Side-chain replacements in a minibinder for a YdhG-like protein

The target is a YdhG-like domain-containing protein from Actinomycetota.

Target sequence: MPRTVIDDYLDTVAPVPRATLEKLRQDLHSLLPGVEECISYGLPAFRHDGVVLAAFAAGKQFCSYYPMSGSVLSRIPEAERFEQTKGSLHFDHDRPLPKALVKKMVNERRRIELEKRAKRVKK

Starting binder sequence: GERMTPKEFLLYLLEQNERARKLVAEVIGRYGMSVDDVAEGVDESAMKQAVADIHILLEDALESEDEDEREFAAELLAKLEEVDDQ

The two are predicted to dock like this:
């Protein structure tokens, strides 16, 4: 795979969180075939058909996953055991997110986007 | 034209009104930053994370049943479009 802007980001991240985020990156590609890597507000992000579906970051104290909708995390019981804001889920530098959880977050985000598109068509 | 940085956007919000200031303070606090830390620019990664959080919160607020909340969100999202998105 050719080098991308996410490789540039990960090169700046310490080895432990880098490995954790690299797994998340690979899981996102597995769950979203053909997804484009990009940068959103300086953070690595994943875009399909012009819509950013996920982003992540390494912070000083933890890694963050951004489900890109404030309605995703509250609909996923498995997310409750993680520290979170309405818009982000926080996880330890050395504890990769389970792929099953990432799948649920991505699927819920896609469902919300499809619902929004259906509402715009009815108007 | 020159794009706004994540730091500049956070500073802009801190000066808009009490509601915007409270939103920024709460979000940056989750990343271990104070308002002074934003002004000093000491943690660029955390500022980017805060902007991403705020973006998501504002997008969600556009769907609120409260007209004042929708107007607040729309105004700030329009400003967010000026932020460097690369």
């Amino acid at each position: 795979m050719p080098r991308t802007v996410i490789d540039d980001y990960l090169d700046t991240v310490a080895p432990v969180p880098r490995a954790t985020l690299e797994k998340l990156r690979q899981d996102l590609h597995s769950l979203l075939p053909g997804v484009e890597e990009c940068i959103s507000y300086g953070l690595p992000a994943f875009r399909h058909d012009g819509v950013v579906l996920a982003a992540f970051a390494a912070g000083k104290q933890f890694c963050s996953y951004y489900p890109m909708s404030g309605s995703v995390l509250s609909r996923i019981p498995e997310a409750e055991r993680f520290e979170q804001t309405k818009g982000s889920l926080h996880f330890d530098h050395d504890r990769p997110l389970p792929k099953a959880l990432v799948k649920k977050m991505v699927n819920e985000r896609r469902r919300i986007e499809l619902e929004k598109r259906a509402k715009r068509v009815k108007k | 034209g020159e794009r706004m940085t994540p730091k500049e956007f956070l500073l802009y919000l801190l000066e808009q009104n009490e509601r915007a200031r409270k939103l920024v303070a709460e979000v940056i606090g989750r990343y271990g930053m104070s308002v002074d830390d934003v002004a000093e620019g000491v943690d660029e990664s955390a500022m980017k994370q805060a902007v991403a959080d705020i973006h998501i919160l504002l997008e969600d607020a556009l769907e609120s049943e409260d007209e004042d909340e929708r107007e607040f969100a729309a105004e700030l999202l329009a400003k967010l479009e000026e932020v460097d998105d690369q």

All structures and binding outcomes described here are computational predictions, and none comes from an experiment.

1. With the starting design as the template, Y31E replaces a helix 2 tyrosine that lies against target Phe62 and hydrogen-bonds to target Tyr66. The variant is predicted to bind much more weakly. No reliable binding mode emerges, probably because glutamate removes the ring and brings a charge up against aromatic side chains.

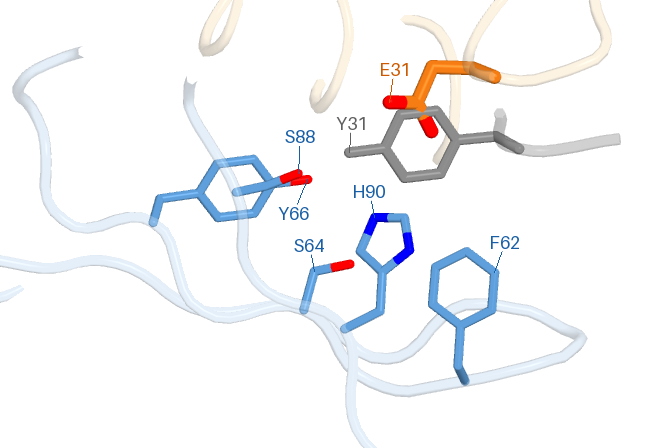
Y31E near target Phe62, Ser64 and Tyr66, with the old side chain in gray, the new one in orange and target residues in blue. Dashes in these pictures mark polar contacts in a single prediction; the text goes by what most predictions agree on, which may be fewer bonds.

2. A52D changes a helix 4 alanine that rests on target Tyr66. This replacement is expected to reduce affinity sharply, and the binder cannot be placed with confidence. A carboxylate here would likely shed water without finding a compensating charge.

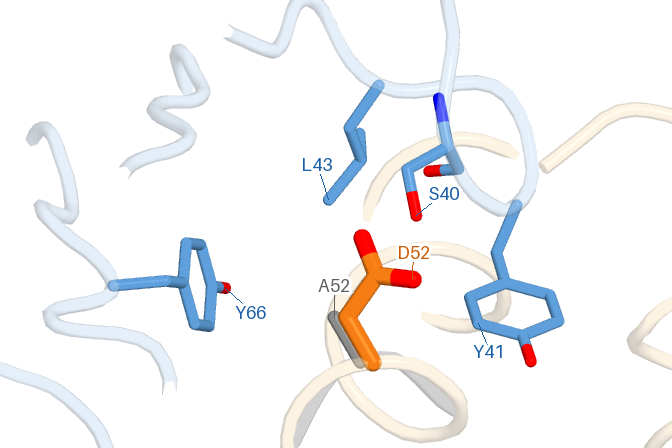
A52D, superimposed on the template's pose, with target Ser40, Tyr41, Leu43 and Tyr66.

3. Binder Asp60, also on helix 4, touches target Gly70, hydrogen-bonds to Ser71 and forms a salt bridge with Lys86. The D60Q variant is predicted to bind far worse. Its position on the target is uncertain, but a neutral amide cannot keep the salt bridge, which may be the main cost.

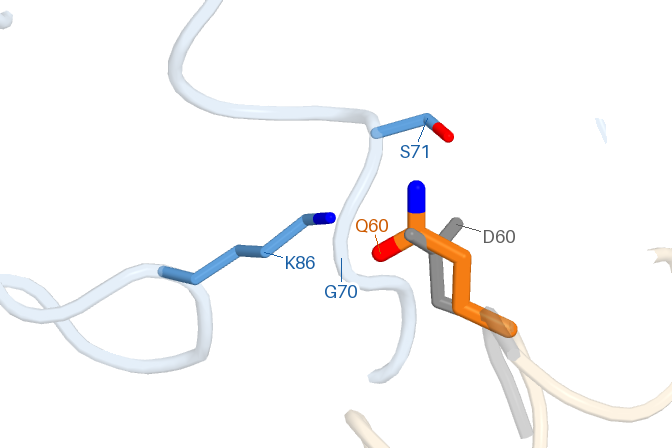
D60Q beside target Gly70, Ser71 and Lys86.

4. Q49H alters a helix 4 glutamine that lies across target strand residues Leu43, Ala57 and Tyr66 and hydrogen-bonds to Ser64. Much weaker binding is predicted, with no dependable model of the complex. A rigid imidazole presumably cannot match glutamine's reach while fitting among the same neighbors.

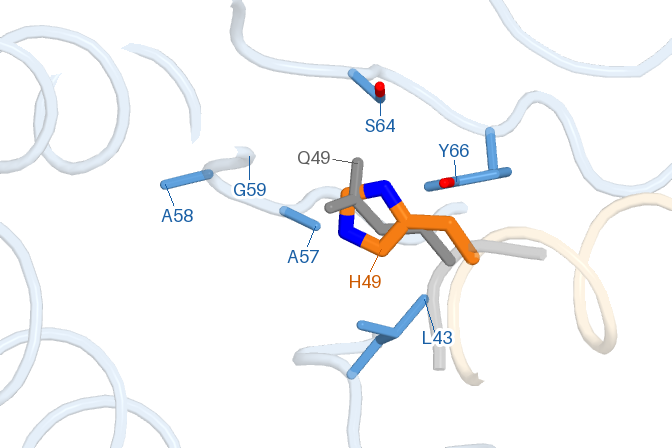
Q49H among target Leu43, Ala57, Ser64 and Tyr66.

5. I56V shortens a helix 4 side chain that nestles against target Tyr66, Met68, Ser69 and Gly87. The replacement is expected to reduce affinity. Valine keeps the loop contacts but no longer reaches Tyr66, suggesting that isoleucine's extra carbon fills useful space. Nearby hydrogen bonds also shift: binder His55 gains one to target Tyr41, while binder Asp53 loses one to Thr85.

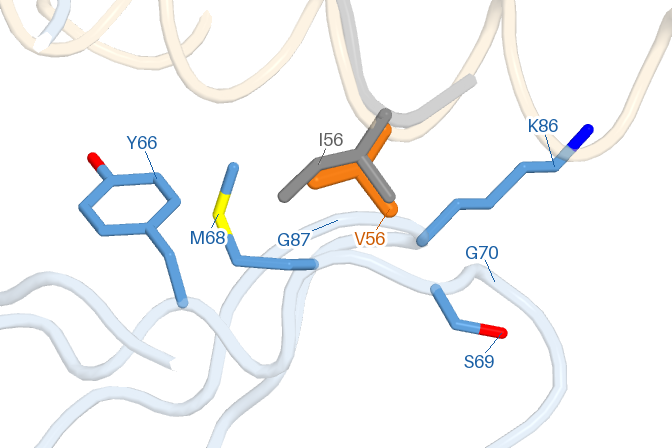
I56V with target Tyr66, Met68, Ser69 and Gly87.

6. I56A trims the same isoleucine, with its contacts to target Tyr66 and the adjoining loops, down to a methyl group. This variant is predicted to bind worse than the template. Alanine touches only Gly87, and new polar contacts elsewhere, including a salt bridge from binder Glu59 to target Lys116, apparently fail to offset the lost packing.

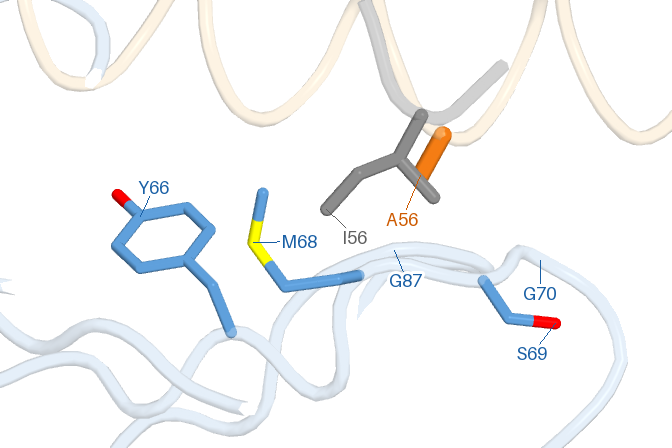
I56A with target Tyr66, Met68, Ser69 and Gly87.

7. On helix 4, binder Ser45 hydrogen-bonds to the backbone of target Ala58. S45L is expected to reduce affinity greatly. Leucine only grazes target Tyr9, Leu43 and Ala58, so it seems to give up a well-placed hydroxyl for very little packing. Farther along the helix, Asp60 loses its hydrogen bond to target Ser71.

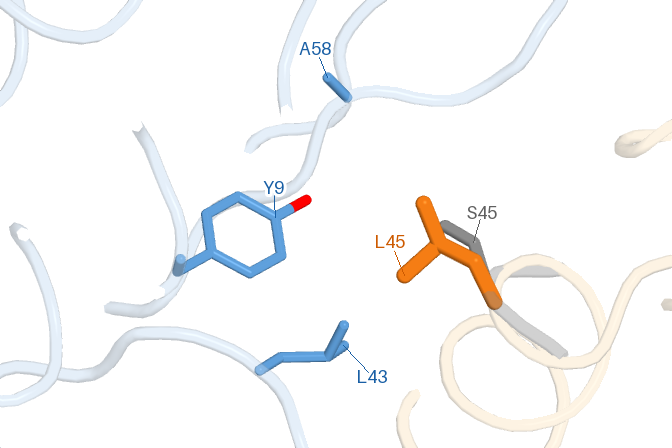
S45L near target Tyr9, Leu43 and Ala58.

8. D43A removes a carboxylate from the binder loop before helix 4, where Asp43 lies against target Lys60 and forms a salt bridge with it. The variant is predicted to bind far more weakly, and no convincing docked arrangement is found. The lost charge pair may matter, though aspartate could also help cap the helix that follows.

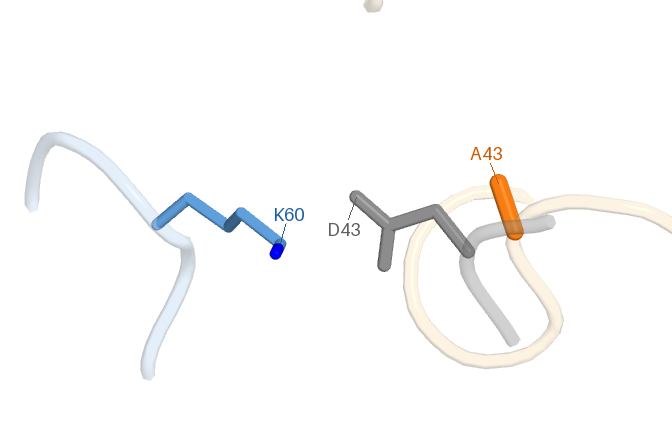
D43A opposite target Lys60.

9. L14M changes a helix 1 leucine that has no persistent contact with the target. Weaker binding is predicted. Methionine makes no lasting contact either, although binder Val83 comes away from target Tyr41. The contacts offer no direct explanation; a shift in the binder's own packing is one possibility.

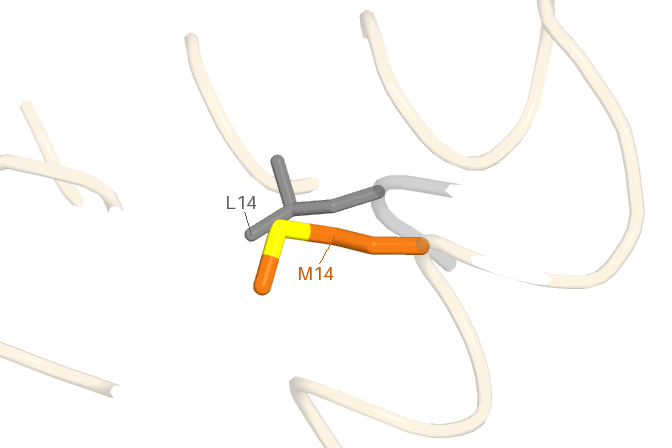
L14M, with no target residue close enough to be drawn.

10. D60A cuts back the binder aspartate that engages target Gly70, Ser71 and Lys86. The replacement is expected to reduce affinity. Alanine still touches Lys86 but makes no polar contacts. Together with D60Q, this suggests that the negative charge is useful, though it leaves unexplained why glutamine fares worse than alanine.

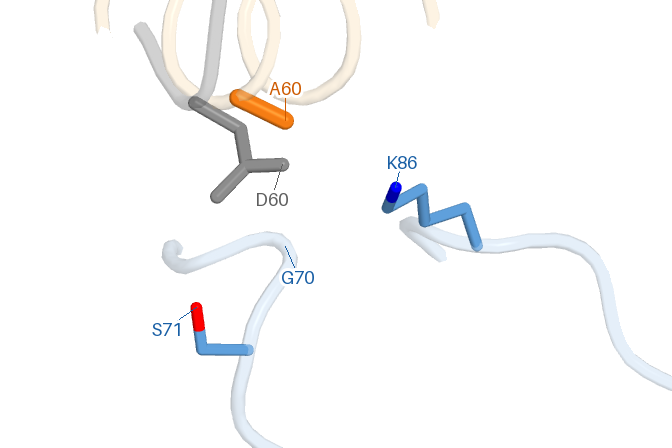
D60A beside target Gly70, Ser71 and Lys86.

11. Binder Lys48, on helix 4, lies against target Gly42 and Leu43. The K48A variant is predicted to bind much worse. Alanine touches the same residues, while elsewhere binder Asp53 loses its hydrogen bond to target Thr85 and other hydrogen bonds appear. These changes hardly account for so large an effect, so lysine's length or charge may contribute in a less direct way.

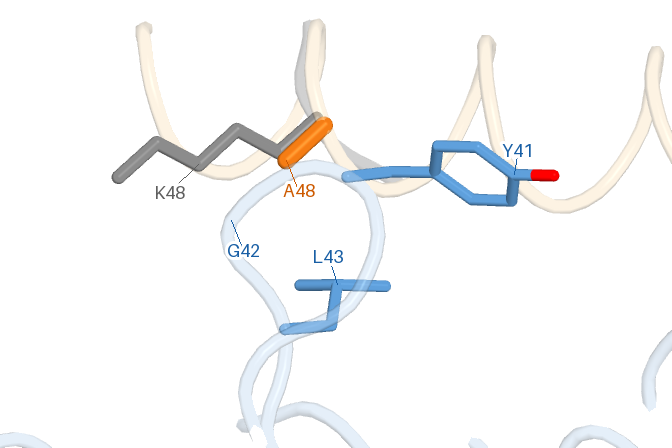
K48A with target Tyr41, Gly42 and Leu43.

12. I56E puts a charge where the binder's isoleucine meets target Tyr66, Met68, Ser69 and Gly87. Predicted binding is far weaker, and the variant has no well-defined position on the target. Smaller nonpolar residues cost less here, so glutamate probably adds the penalty of a buried charge to the loss of packing.

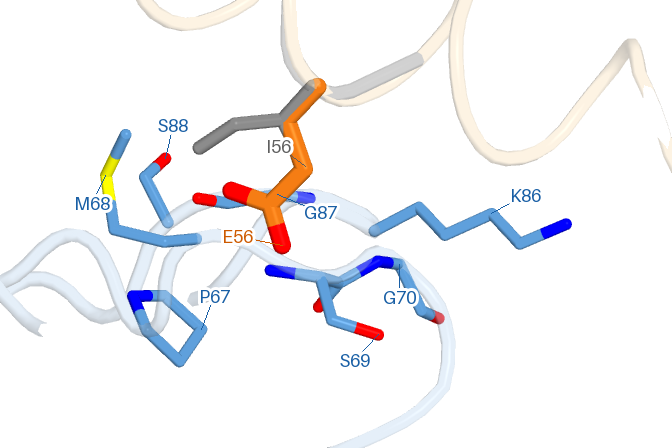
I56E, superimposed on the template's pose, with target Met68, Ser69, Gly87 and Ser88.

13. A52L enlarges the binder alanine whose only partner is target Tyr66. This replacement is expected to enhance affinity greatly. Leucine spans target Tyr41, Leu43, Tyr66 and Met68, apparently filling a hydrophobic hollow that alanine leaves open and aspartate suits poorly. Binder Gln49 gains a hydrogen bond to Tyr66 and binder His55 gains one to Tyr41, although the salt bridge from binder Asp43 to target Lys60 is lost. The variant becomes the template.

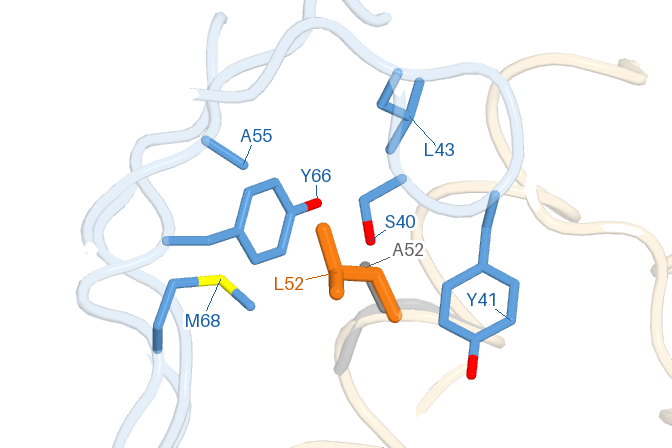
A52L among target Tyr41, Leu43, Tyr66 and Met68.

14. In the new template, binder His55 on helix 4 both rests on and hydrogen-bonds to target Tyr41. With H55L, the design is predicted to bind much more weakly. Leucine still touches Tyr41, but binder Val51, Leu80 and Val83 all lose contact with it. A purely nonpolar residue here seems to disturb how the binder cradles that ring.

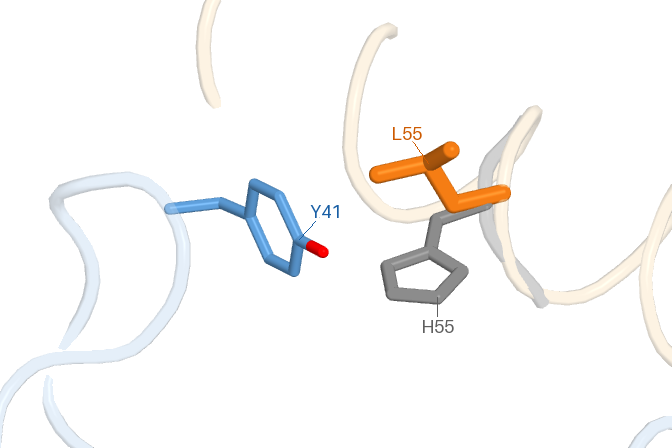
H55L next to target Tyr41.

15. H55K exchanges the same histidine, a hydrogen-bonding partner of target Tyr41, for a flexible, positively charged side chain. Predicted affinity is essentially unchanged, and the template is kept. Lysine lies against Tyr41 without the hydrogen bond, so that bond appears dispensable. The loss of binder Leu52's contact with Tyr41 and of Gln49's hydrogen bond to target Tyr66 is also tolerated.

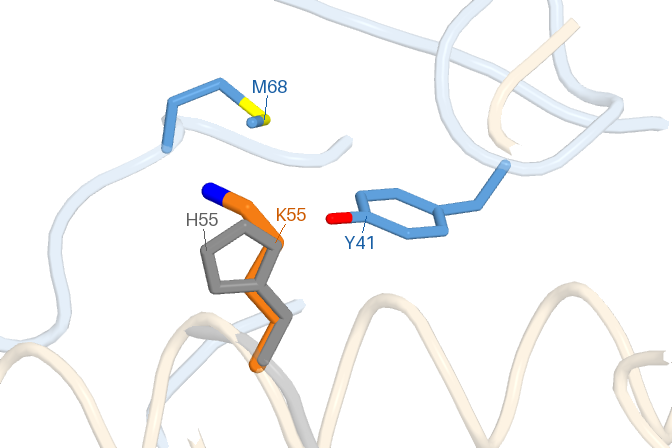
H55K with target Tyr41 and Met68.

16. H55D places a negative charge where the binder's histidine meets target Tyr41. The variant is predicted to bind about as well as the template, which stays in place. Aspartate preserves both the packing and the hydrogen bond. Since either charge is accepted and leucine is not, polarity seems to matter more here than any particular interaction.

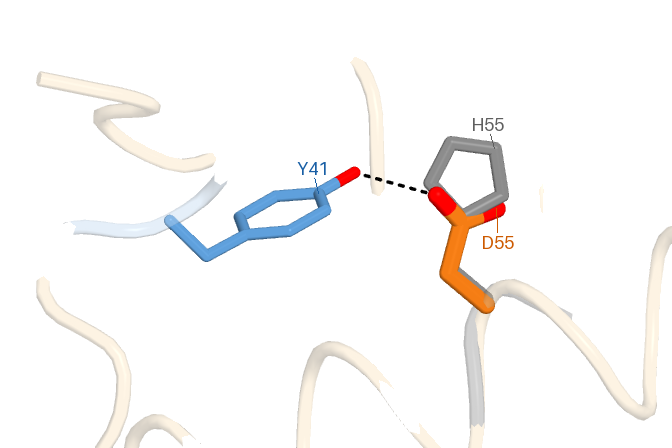
H55D next to target Tyr41.

17. D53E lengthens a helix 4 aspartate that touches target Thr85 and hydrogen-bonds to Thr85 and Ser88. The variant is predicted to bind more tightly. Glutamate keeps these hydrogen bonds and now lies against Gly87, so the extra methylene may let it settle more comfortably along this loop. Binder Asp43 regains its salt bridge with target Lys60, while binder Asp60 loses its hydrogen bond to Ser71. D53E joins A52L in the template.

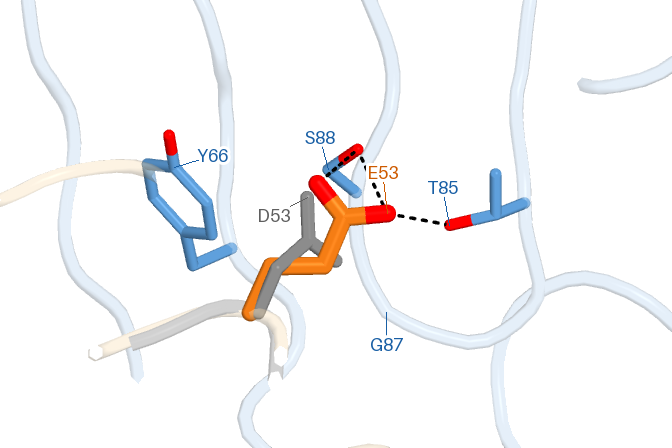
D53E with target Tyr66, Thr85, Gly87 and Ser88.

18. L52F puts an aromatic ring in place of the binder leucine seated among target Tyr41, Leu43, Tyr66 and Met68. The replacement is expected to reduce affinity. Phenylalanine keeps those neighbors and also reaches target Ser40 and Ala55, but touching more of the target need not mean fitting it better. The ring is probably too large or too rigid for the hollow, and leucine is retained.

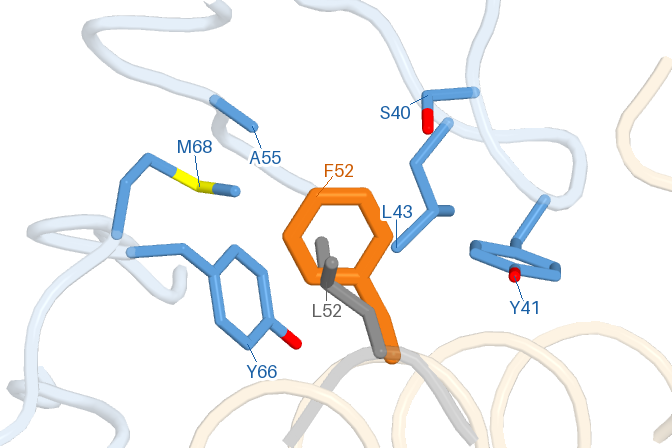
L52F among target Ser40, Tyr41, Leu43, Ala55, Tyr66 and Met68.

The best design overall carries A52L and D53E. It is predicted to bind far better than the starting design, and its interface is modelled with confidence.

Final binder sequence: GERMTPKEFLLYLLEQNERARKLVAEVIGRYGMSVDDVAEGVDESAMKQAVLEIHILLEDALESEDEDEREFAAELLAKLEEVDDQ

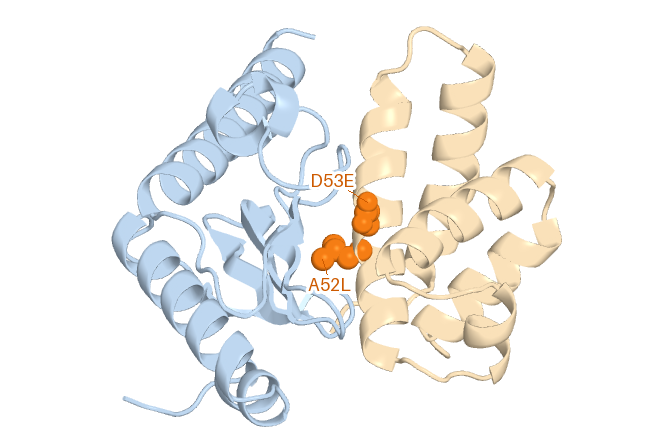
The final complex, with the target in pale blue, the binder in pale orange and the side chains that differ from the start as orange spheres.

For this target, the predictions favor a binder whose helix 4 presents a well-fitted nonpolar center with polar groups around it. At the center, binder Leu52 and Ile56 cover target Tyr66 and Met68, with Leu52 extending to Tyr41 and Leu43. Medium-sized aliphatic side chains do best: smaller ones appear to leave gaps, phenylalanine at 52 is less suitable, and a carboxylate at either position is strongly disfavored. From helix 2, Tyr31 adds a ring against target Phe62 and a hydrogen bond to Tyr66.

Around this center, the predictions favor binder Ser45 for the backbone of target Ala58, Gln49 for Ser64 and Tyr66, and Glu53 for Thr85 and Ser88. Acidic residues at binder positions 43 and 60 suit target Lys60 and Lys86, respectively. Position 55, beside target Tyr41, accepts histidine, lysine or aspartate, and Lys48 is worth keeping, although its role is unclear. The replacements to avoid in this surrounding region are those that neutralize the acids, shorten Lys48, put histidine at 49, or put leucine at 45 or 55.